Interviewer: The target is the endoribonuclease YoeB from Lachnospiraceae, the toxin half of a toxin–antitoxin pair, and the binder is a nanobody. Here are both sequences, each numbered straight along its chain.
Target: MRNLMWQSDAWQEYLEFQSNKTMLKRINLLLKDVMRNGYDASYGKVELLKGDFTGYASIRIDQKNRIIFEADESMVVVIQCGNHYKDH
Starting binder: QVQLVESGGGLVQAGDSLRLSCAASGLASLINFMGWFRQAPGREREFVASIIKSKYTTYGTDSVKGRFAISRDNAKNTMYLQMNSLKPEDTAVYYCAARGMGIISKRDIYWGQGTQVTVSS

Predicted structure:
């Protein structure tokens, strides 16, 4: 099982879900699956990103919200957990 | 530090094939992502294909899909782009790109010098 690391902005986005128990439960389920399986996670549709985000992957929380991450054999790094990519 | 060296570019006719190679050296074991981008004169850089490790592949456009195949040999730290059924619109300088994993190196993309691919009709 991979270690989980958070970029600081992604961690702040994650904390905003603490009052939404349904959403938080889904996010935690997706993170656990990514920590086990990396890019092969199956509970959401993993999409490898293109363009300026090439090398990252997205997994859908709902229609508006995504987890953006990258992974190797030892860790998962979450760079976004919420509505939009950061640099907009 | 990572150094990327492309090879395999050249002048070919429409319908021909080429195979591009990108050899990574230095701290190449830190590379998670490798990919190909291309740029024609007067156009924006365009994503062509990427591979994470030797397994997870992504292609840029429908015009590339099915004609190009990316692969990677992690033991040699070398990435390949097999380019089939080449068309004049594939004419560009092709760049190898690589990026390391994690917070420490996430934003640093290493680029090769580029290799010219020219497809005449």
């Amino acid at each position: 099982m991979r270690n989980l690391m958070w970029q600081s902005d992604a961690w702040q986005e994650y904390l905003e879900f603490q009052s939404n128990k349904t959403m938080l439960k889904r996010i935690n389920l997706l993170l656990k699956d990514v920590m086990r399986n990396g890019y092969d996670a199956s509970y959401g549709k993993v999409e490898l990103l293109k363009g300026d985000f090439t090398g990252y992957a997205s997994i859908r929380i709902d229609q508006k919200n995504r987890i953006i991450f990258e992974a190797d054999e030892s860790m998962v790094v979450v760079i976004q957990c919420g509505n939009h990519y950061k640099d907009h | 530090q990572v150094q990327l060296v492309e090879s395999g570019g050249g002048l070919v006719q429409a319908g021909d094939s080429l195979r591009l190679s990108c050899a990574a050296s230095g701290l190449a074991s830190l590379i998670n992502f490798m990919g190909w981008f291309r740029q024609a004169p007067g156009r924006e850089r365009e994503f062509v294909a990427s591979i994470i490790k030797s397994k997870y592949t992504t292609y840029g456009t429908d015009s590339v899909k099915g004609r190009f195949a990316i692969s990677r040999d992690n033991a040699k730290n070398t990435m390949y782009l097999q380019m089939n059924s080449l068309k004049p619109e594939d004419t560009a300088v092709y760049y190898c790109a690589a990026r390391g994993m994690g917070i420490i190196s996430k934003r640093d993309i290493y680029w090769g010098q580029g290799t010219q691919v020219t497809v005449s009709s």
How does the starting design sit?

Designer: Its three CDR loops and part of its framework cover target residues 48–56 and the strands around E70 and M75. In CDR1, the N32 side chain hydrogen-bonds to the backbone of target A71, and F33 rests against T54 and G55. Framework F47 covers K50, G51 and T54. In CDR2, I52 meets Y39 and G55, K55 and Y56 both engage D40, and Y59 bonds to K50 through its backbone. In CDR3, R99 pairs with E70 and reaches the backbone of T54, M101 lies across E70, A71, D72, M75 and V77, and G102's backbone bonds to E70. All of this is modelled, poses and outcomes alike, so experiments could tell a different story.

Interviewer: The first round is T57S/Y59F. Does it make the binder–target association less stable?

Designer: T57 only grazes target L48, and Y59 holds K50 through its backbone, not its ring. No, predicted stability is about the same, so the reference stays as it is. The model gives no reliable placement for the new residues. One inference is that phenylalanine can keep a backbone bond, since only the ring's hydroxyl is gone.

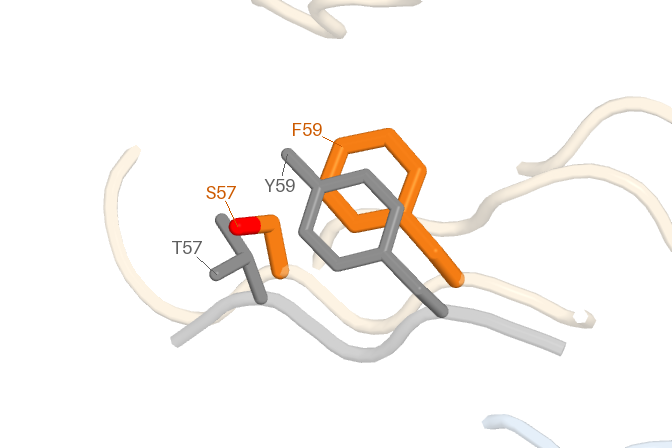
T57S/Y59F in close-up, with old side chains gray, new ones orange and no target residue (blue elsewhere) near enough to be drawn. The close-ups each come from a single predicted structure, whose polar contacts are dashed; the text counts only contacts that most of the models share.

Interviewer: Next is F33V/I52L/K106G. Would that hurt how this binder sticks to the target?

Designer: F33 sits on T54 and G55, I52 on Y39 and G55, and K106 lightly meets Q7 and target Y56. No, it should help, by prediction, and this triple change becomes the reference. V33 keeps T54 and G55, L52 keeps Y39, and G106 touches nothing steadily. S50 now hydrogen-bonds to T54 and F37 reaches G51, while K55 loses its salt bridge with D40. Perhaps the smaller valine allows a closer fit, but the three changes can't be separated.

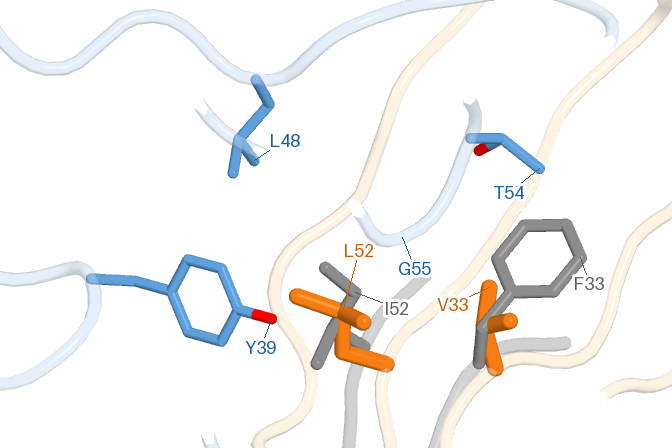
F33V and I52L beside target residues Y39, L48, T54 and G55.

Interviewer: Now Y59H/R107S. Is this a worse binder than the reference?

Designer: In the new reference Y59 has only slight contact with K50, while R107 hydrogen-bonds to Q7. Yes, it is predicted to bind worse, and the reference stands. Neither new residue holds a steady contact, and R45 loses its salt bridge with D52. Serine is probably too short to replace arginine's reach to Q7.

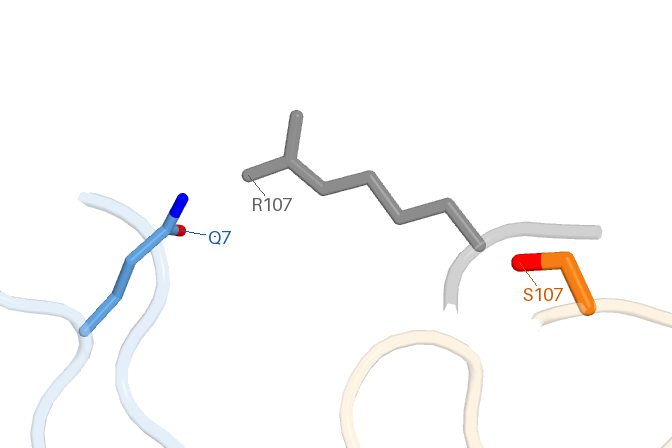
R107S beside target residue Q7.

Interviewer: I103L/I104P: does this pair make the association less stable?

Designer: I103 nestles against M5 and V77, and I104 has a faint contact with M75. Yes, the association is predicted to become far less stable, so the pair is dropped. No dependable pose comes with it. Proline stiffens a backbone, which may disturb the CDR3 loop, though leucine's share is unknown.

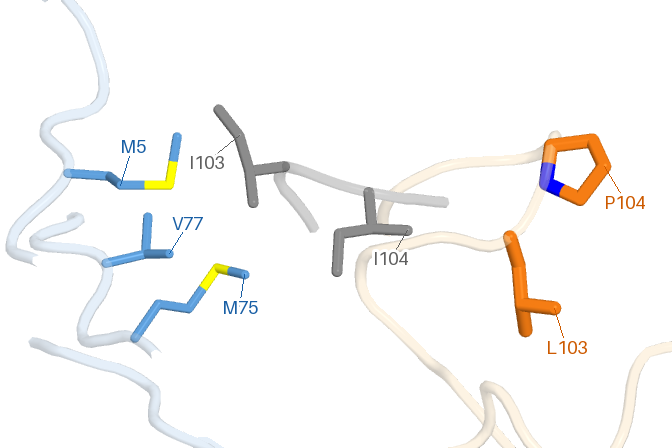
I103L/I104P laid onto the earlier design's pose, near target residues M5, M75 and V77.

Interviewer: Would N32Q/M101Y hurt how the binder sticks?

Designer: N32's side chain bonds to the backbone of A71, and M101 covers E70, A71 and M75. Yes, it's predicted to hurt badly, and the reference is unchanged. The new contacts can't be read with confidence. Glutamine is longer than asparagine and tyrosine bulkier than methionine, so either may fit poorly.

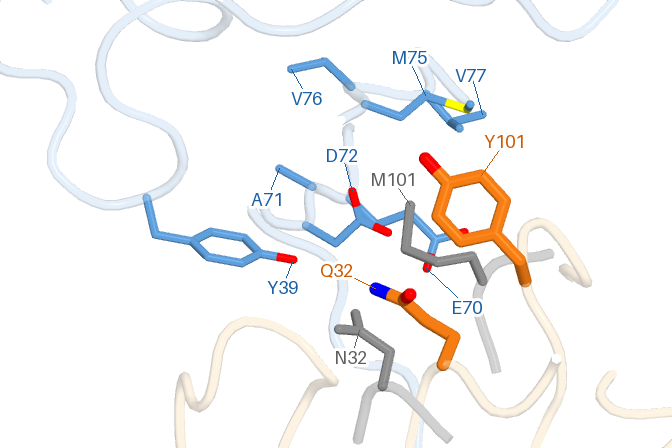
N32Q/M101Y among target residues Y39, E70, A71, D72, M75, V76 and V77.

Interviewer: And N32F/V33G, is that binder worse than the reference?

Designer: N32 makes the same bond to A71, and V33 rests on T54 and G55. Yes, it is predicted to bind far worse, and it goes no further. The new side chains have no trustworthy position. Phenylalanine can't hydrogen-bond through its side chain and glycine has none to offer, so both old contacts are plausibly lost.

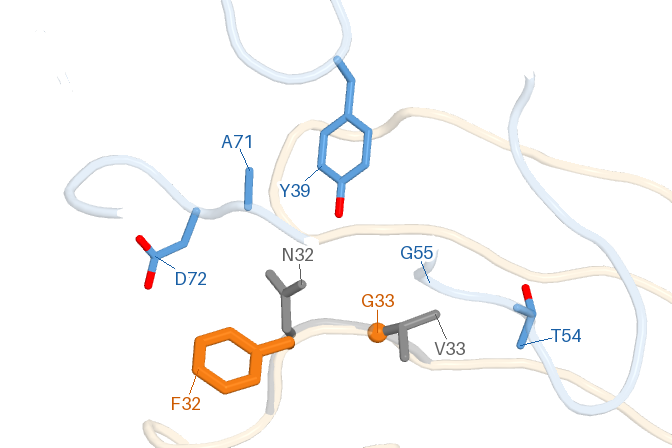
N32F/V33G laid onto the earlier design's pose, near target residues Y39, T54, G55, A71 and D72.

Interviewer: Does T57V/R107A make the association less stable?

Designer: T57 just reaches L48, and R107 hydrogen-bonds to Q7. Yes, much less stable by prediction, so the reference holds. The model isn't sure where the new residues lie. Alanine has no polar group to offer Q7, which may matter, but valine's effect is not isolated.

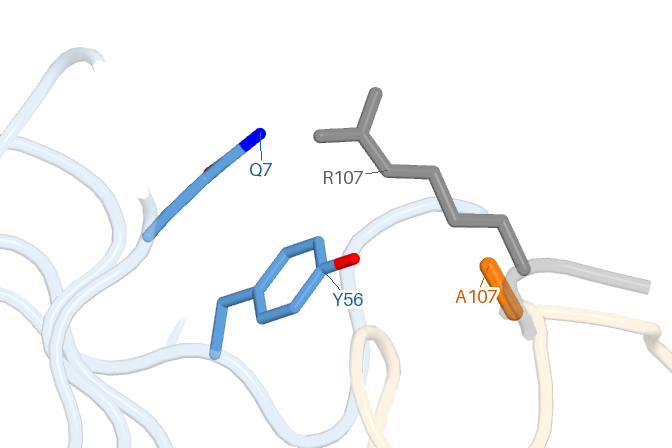
R107A near target residues Q7 and Y56.

Interviewer: Would T58N/M101F/I103V hurt the binder's hold?

Designer: T58 lies on K50, M101 on E70, A71 and M75, and I103 on M5 and V77. Yes, it's predicted to hurt, and the reference stays. F101 actually touches more, adding D72 and V77. But N58 only skims G51, V103 moves to Q7, N32 swaps A71's backbone for E70, and V33 leaves T54 and G55 for F53. Shorter valine may fill the M5–V77 spot less well than isoleucine.

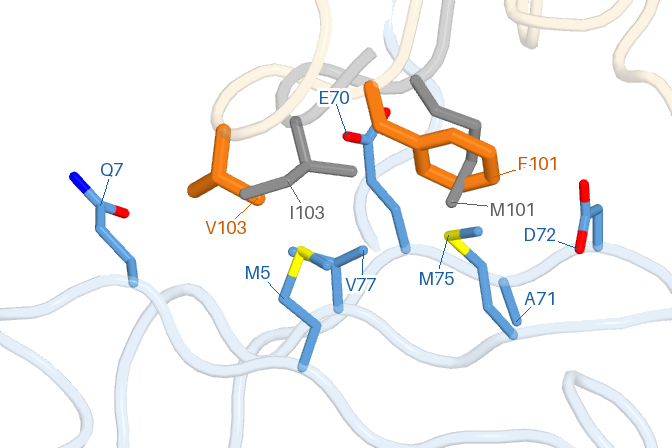
M101F and I103V among target residues M5, Q7, E70, A71, D72, M75 and V77.

Interviewer: S50D/L52D puts two acids in CDR2. Is it a worse binder than the reference?

Designer: S50 hydrogen-bonds to T54 and rests on it, and L52 sits against the ring of Y39. Yes, it is predicted to bind far worse, and it is set aside. No clear pose emerges. Charged aspartate is likely a poor substitute for greasy leucine against Y39.

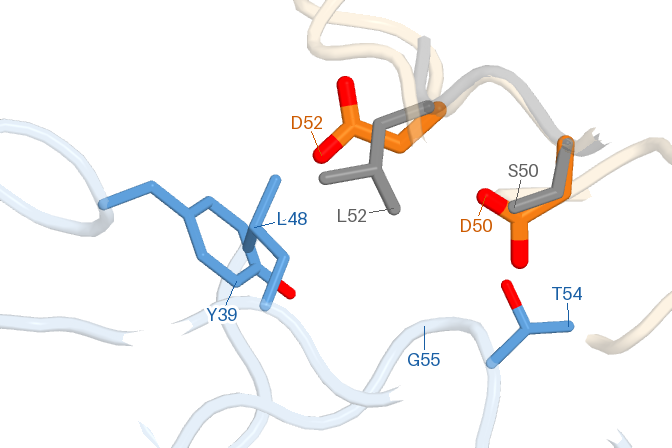
S50D/L52D laid onto the earlier design's pose, near target residues Y39, L48, T54 and G55.

Interviewer: Does V33Y/I103M/R107P make the association less stable?

Designer: V33 touches T54 and G55, I103 touches M5 and V77, and R107 bonds to Q7. Yes, far less stable in the prediction, so nothing carries over. The new contacts are unresolved. Proline's side chain can't hydrogen-bond to Q7 as arginine's does, which may be part of it.

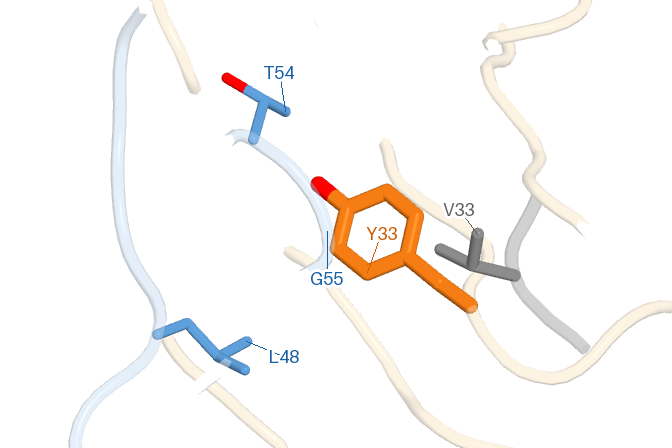
V33Y beside target residues L48, T54 and G55.

Interviewer: Would Y56I/R107H hurt how this binder sticks?

Designer: Binder Y56 lies over Y39, D40 and L48 and hydrogen-bonds to D40, and R107 bonds to Q7. No, it should help, the model predicts, and both changes enter the reference. I56 keeps Y39 and L48 but gives up D40, while H107 bonds to both Q7 and target Y56. R99 loses its salt bridge with E70. Histidine's polar ring may suit that pair of partners, though the gain belongs to both changes together.

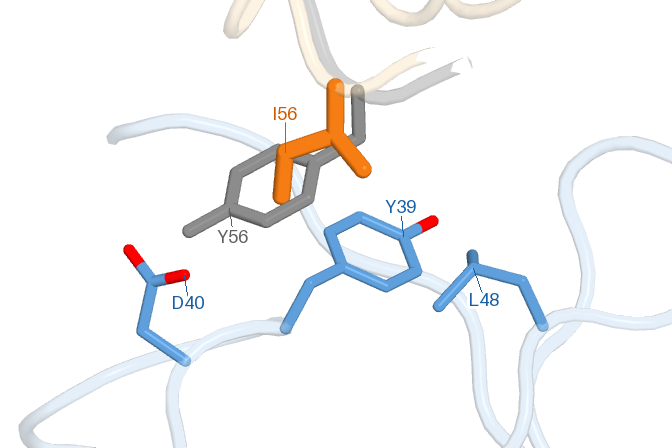
Y56I beside target residues Y39, D40 and L48.

Interviewer: On that reference, is R99Y/I103V a worse binder?

Designer: R99 bonds to the backbone of T54 and lies along target Y56, while I103 still meets M5 and V77. Yes, predicted binding is far worse, and the reference remains. The model can't place the new residues well. Tyrosine lacks arginine's long, charged arm, a likely handicap here.

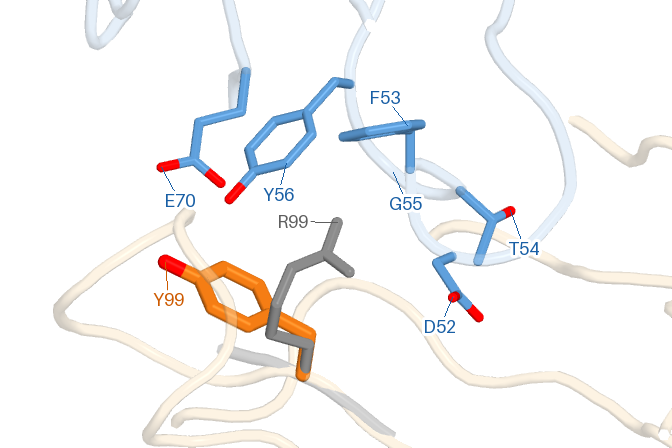
R99Y laid onto the earlier design's pose, near target residues D52, F53, T54, G55, Y56 and E70.

Interviewer: Does S50A/H107L make the association less stable?

Designer: S50 hydrogen-bonds to T54, and H107 to Q7 and target Y56. Yes, much less stable by prediction, so the pair is rejected. The pose is too uncertain to interpret. Neither alanine nor leucine has a side chain that can hydrogen-bond, so those links are presumably gone.

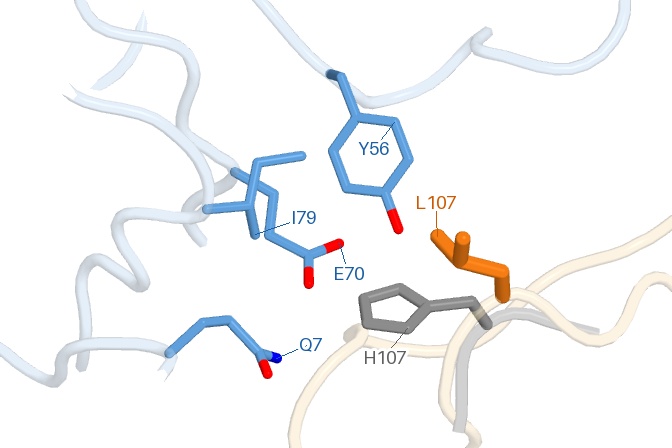
H107L near target residues Q7, Y56, E70 and I79.

Interviewer: Would N32S/G100R hurt the binder's hold?

Designer: N32's side chain now bonds to Y39 as well as to A71's backbone, and G100 just brushes E70. Yes, it's predicted to hurt a great deal, and the reference stays. The whole pose shifts. S32 bonds to E70 instead, R100 still only brushes E70, and V33 slides from T54 and G55 to F53. Serine is shorter than asparagine and may not reach the old partners.

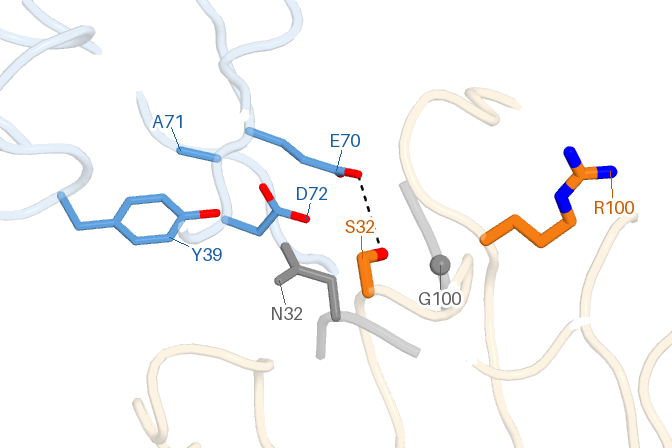
N32S/G100R among target residues Y39, E70, A71 and D72.

Interviewer: Is V33N/G102N worse than the reference?

Designer: V33 covers T54 and G55, and G102's backbone bonds to E70. Yes, it is predicted to bind far worse, so it isn't kept. No firm contacts can be assigned. Asparagine is polar where valine is greasy, and any side chain at 102 may crowd the loop.

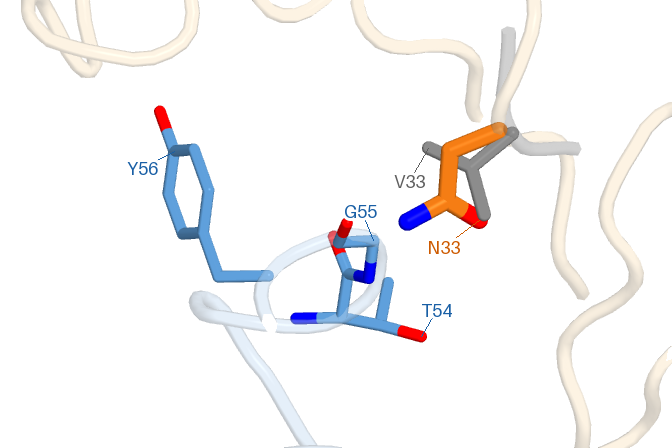
V33N laid onto the earlier design's pose, near target residues T54, G55 and Y56.

Interviewer: Does S105G/D108L, at two positions near the end of CDR3, make the association less stable?

Designer: Neither S105 nor D108 has a steady contact. No, the association is predicted to become more stable, and the pair joins the reference. L108 now rests on T54, and G105 lightly meets Q7. R99 regains its salt bridge with E70 and adds a bond to target Y56, although H107 loses its bonds to Q7 and Y56. Greasy leucine probably offers T54 a contact that charged aspartate doesn't.

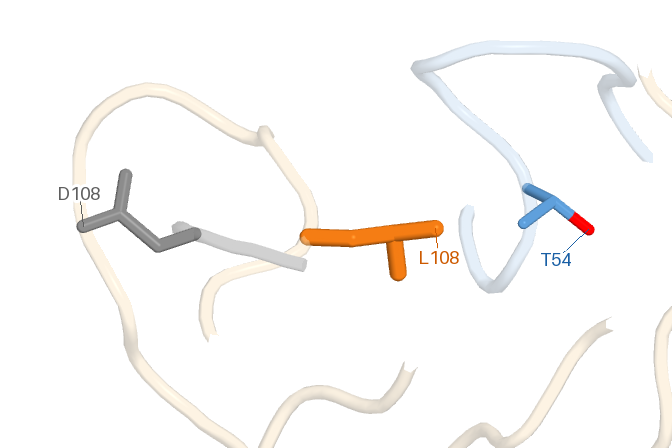
D108L beside target residue T54.

Interviewer: Would N32H/I109P hurt how the binder sticks?

Designer: N32 now has only loose contact with Y39, E70, A71 and D72, and I109 touches nothing steadily. No, it should help, by prediction, and this becomes the reference. H32 hydrogen-bonds to Y39, and its larger polar ring may explain the reach. P109 makes no steady contact either, so the contacts don't show what it contributes.

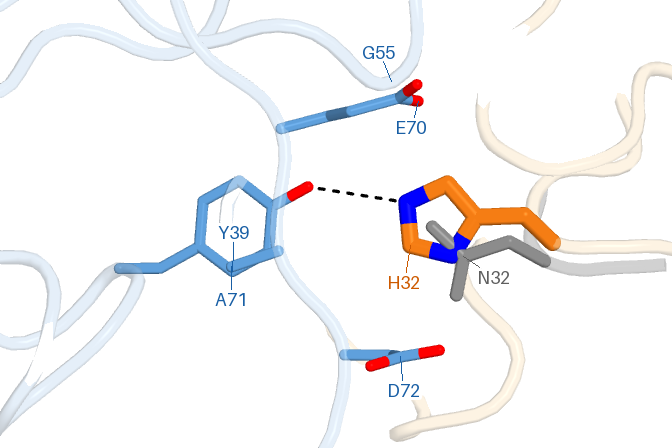
N32H among target residues Y39, G55, E70, A71 and D72.

Interviewer: Is R99L/G100R a worse binder than this reference?

Designer: R99 pairs with E70, bonds to T54's backbone and to target Y56, and lies along Y56, while G100 just brushes E70. Yes, it is predicted to bind far worse, so the reference holds. L99 keeps only Y56, and R100 gets no closer to E70 than glycine does. Uncharged leucine can't form the salt bridge, and the arginine next door doesn't replace it.

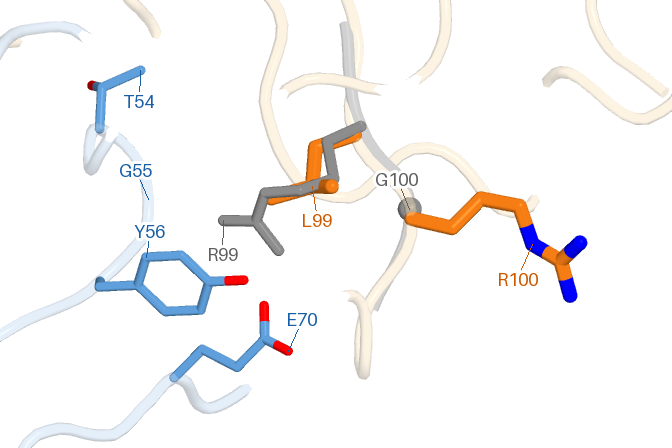
R99L/G100R among target residues T54, G55, Y56 and E70.

Interviewer: Does V33K/M101R make the association less stable?

Designer: V33 rests on T54 and G55, and M101 on E70, A71, D72 and M75. Yes, far less stable by prediction, and neither change is kept. No reliable pose is available. Long, charged side chains probably suit these largely nonpolar contacts poorly, even with acids nearby.

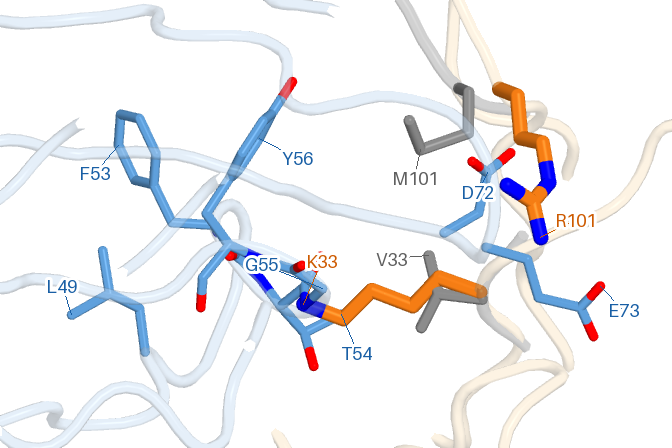
V33K/M101R laid onto the earlier design's pose, near target residues L49, F53, T54, G55, Y56, D72 and E73.

Interviewer: So which design ends up best?

Designer: The reference that includes N32H/I109P, predicted to be far better than the start, with moderate confidence in its interface.
Best design: QVQLVESGGGLVQAGDSLRLSCAASGLASLIHVMGWFRQAPGREREFVASILKSKITTYGTDSVKGRFAISRDNAKNTMYLQMNSLKPEDTAVYYCAARGMGIIGGHLPYWGQGTQVTVSS

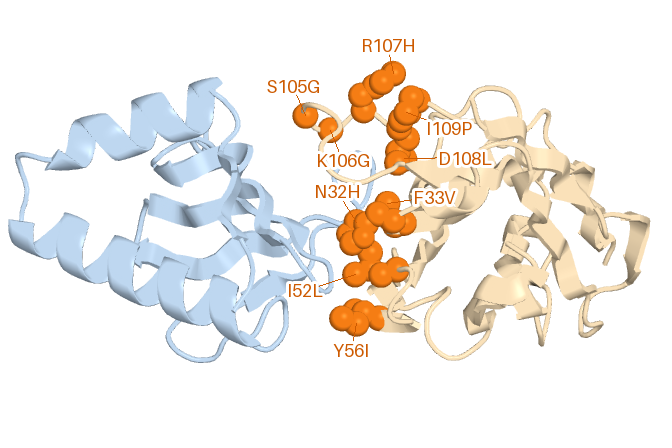
The whole complex, target pale blue and binder pale orange, with side chains that differ from the start as orange spheres.

Interviewer: What does this target want from a binder?

Designer: Every round combines changes, so these are leanings, not proofs. At 33, the predictions favor compact, greasy valine against T54 and G55; sets with glycine, tyrosine, asparagine or lysine there all fare far worse. At 32 they favor a polar side chain that reaches Y39, with histidine ahead of asparagine, while sets with glutamine, serine or phenylalanine lose.

In CDR2, they favor small, polar S50 at T54, and greasy L52 and I56 around Y39. Acids at 50 and 52 are best avoided. The early contacts with D40 look dispensable, since better designs lose them.

In CDR3, R99 looks central, tying together E70, T54 and target Y56; both sets that replace it fall far behind. M101 is favored over tyrosine, phenylalanine and arginine, and I103 over leucine, valine and methionine, always with other changes in play. Glycine seems best kept at 100 and 102. Histidine at 107 beats arginine as part of a pair, but its bonds vanish in a later, better design, so its role is unclear. L108 adds a greasy contact at T54.

The broad pattern is compact, greasy side chains around Y39 and T54, one well-placed positive charge for E70, and no extra charges or bulk in between.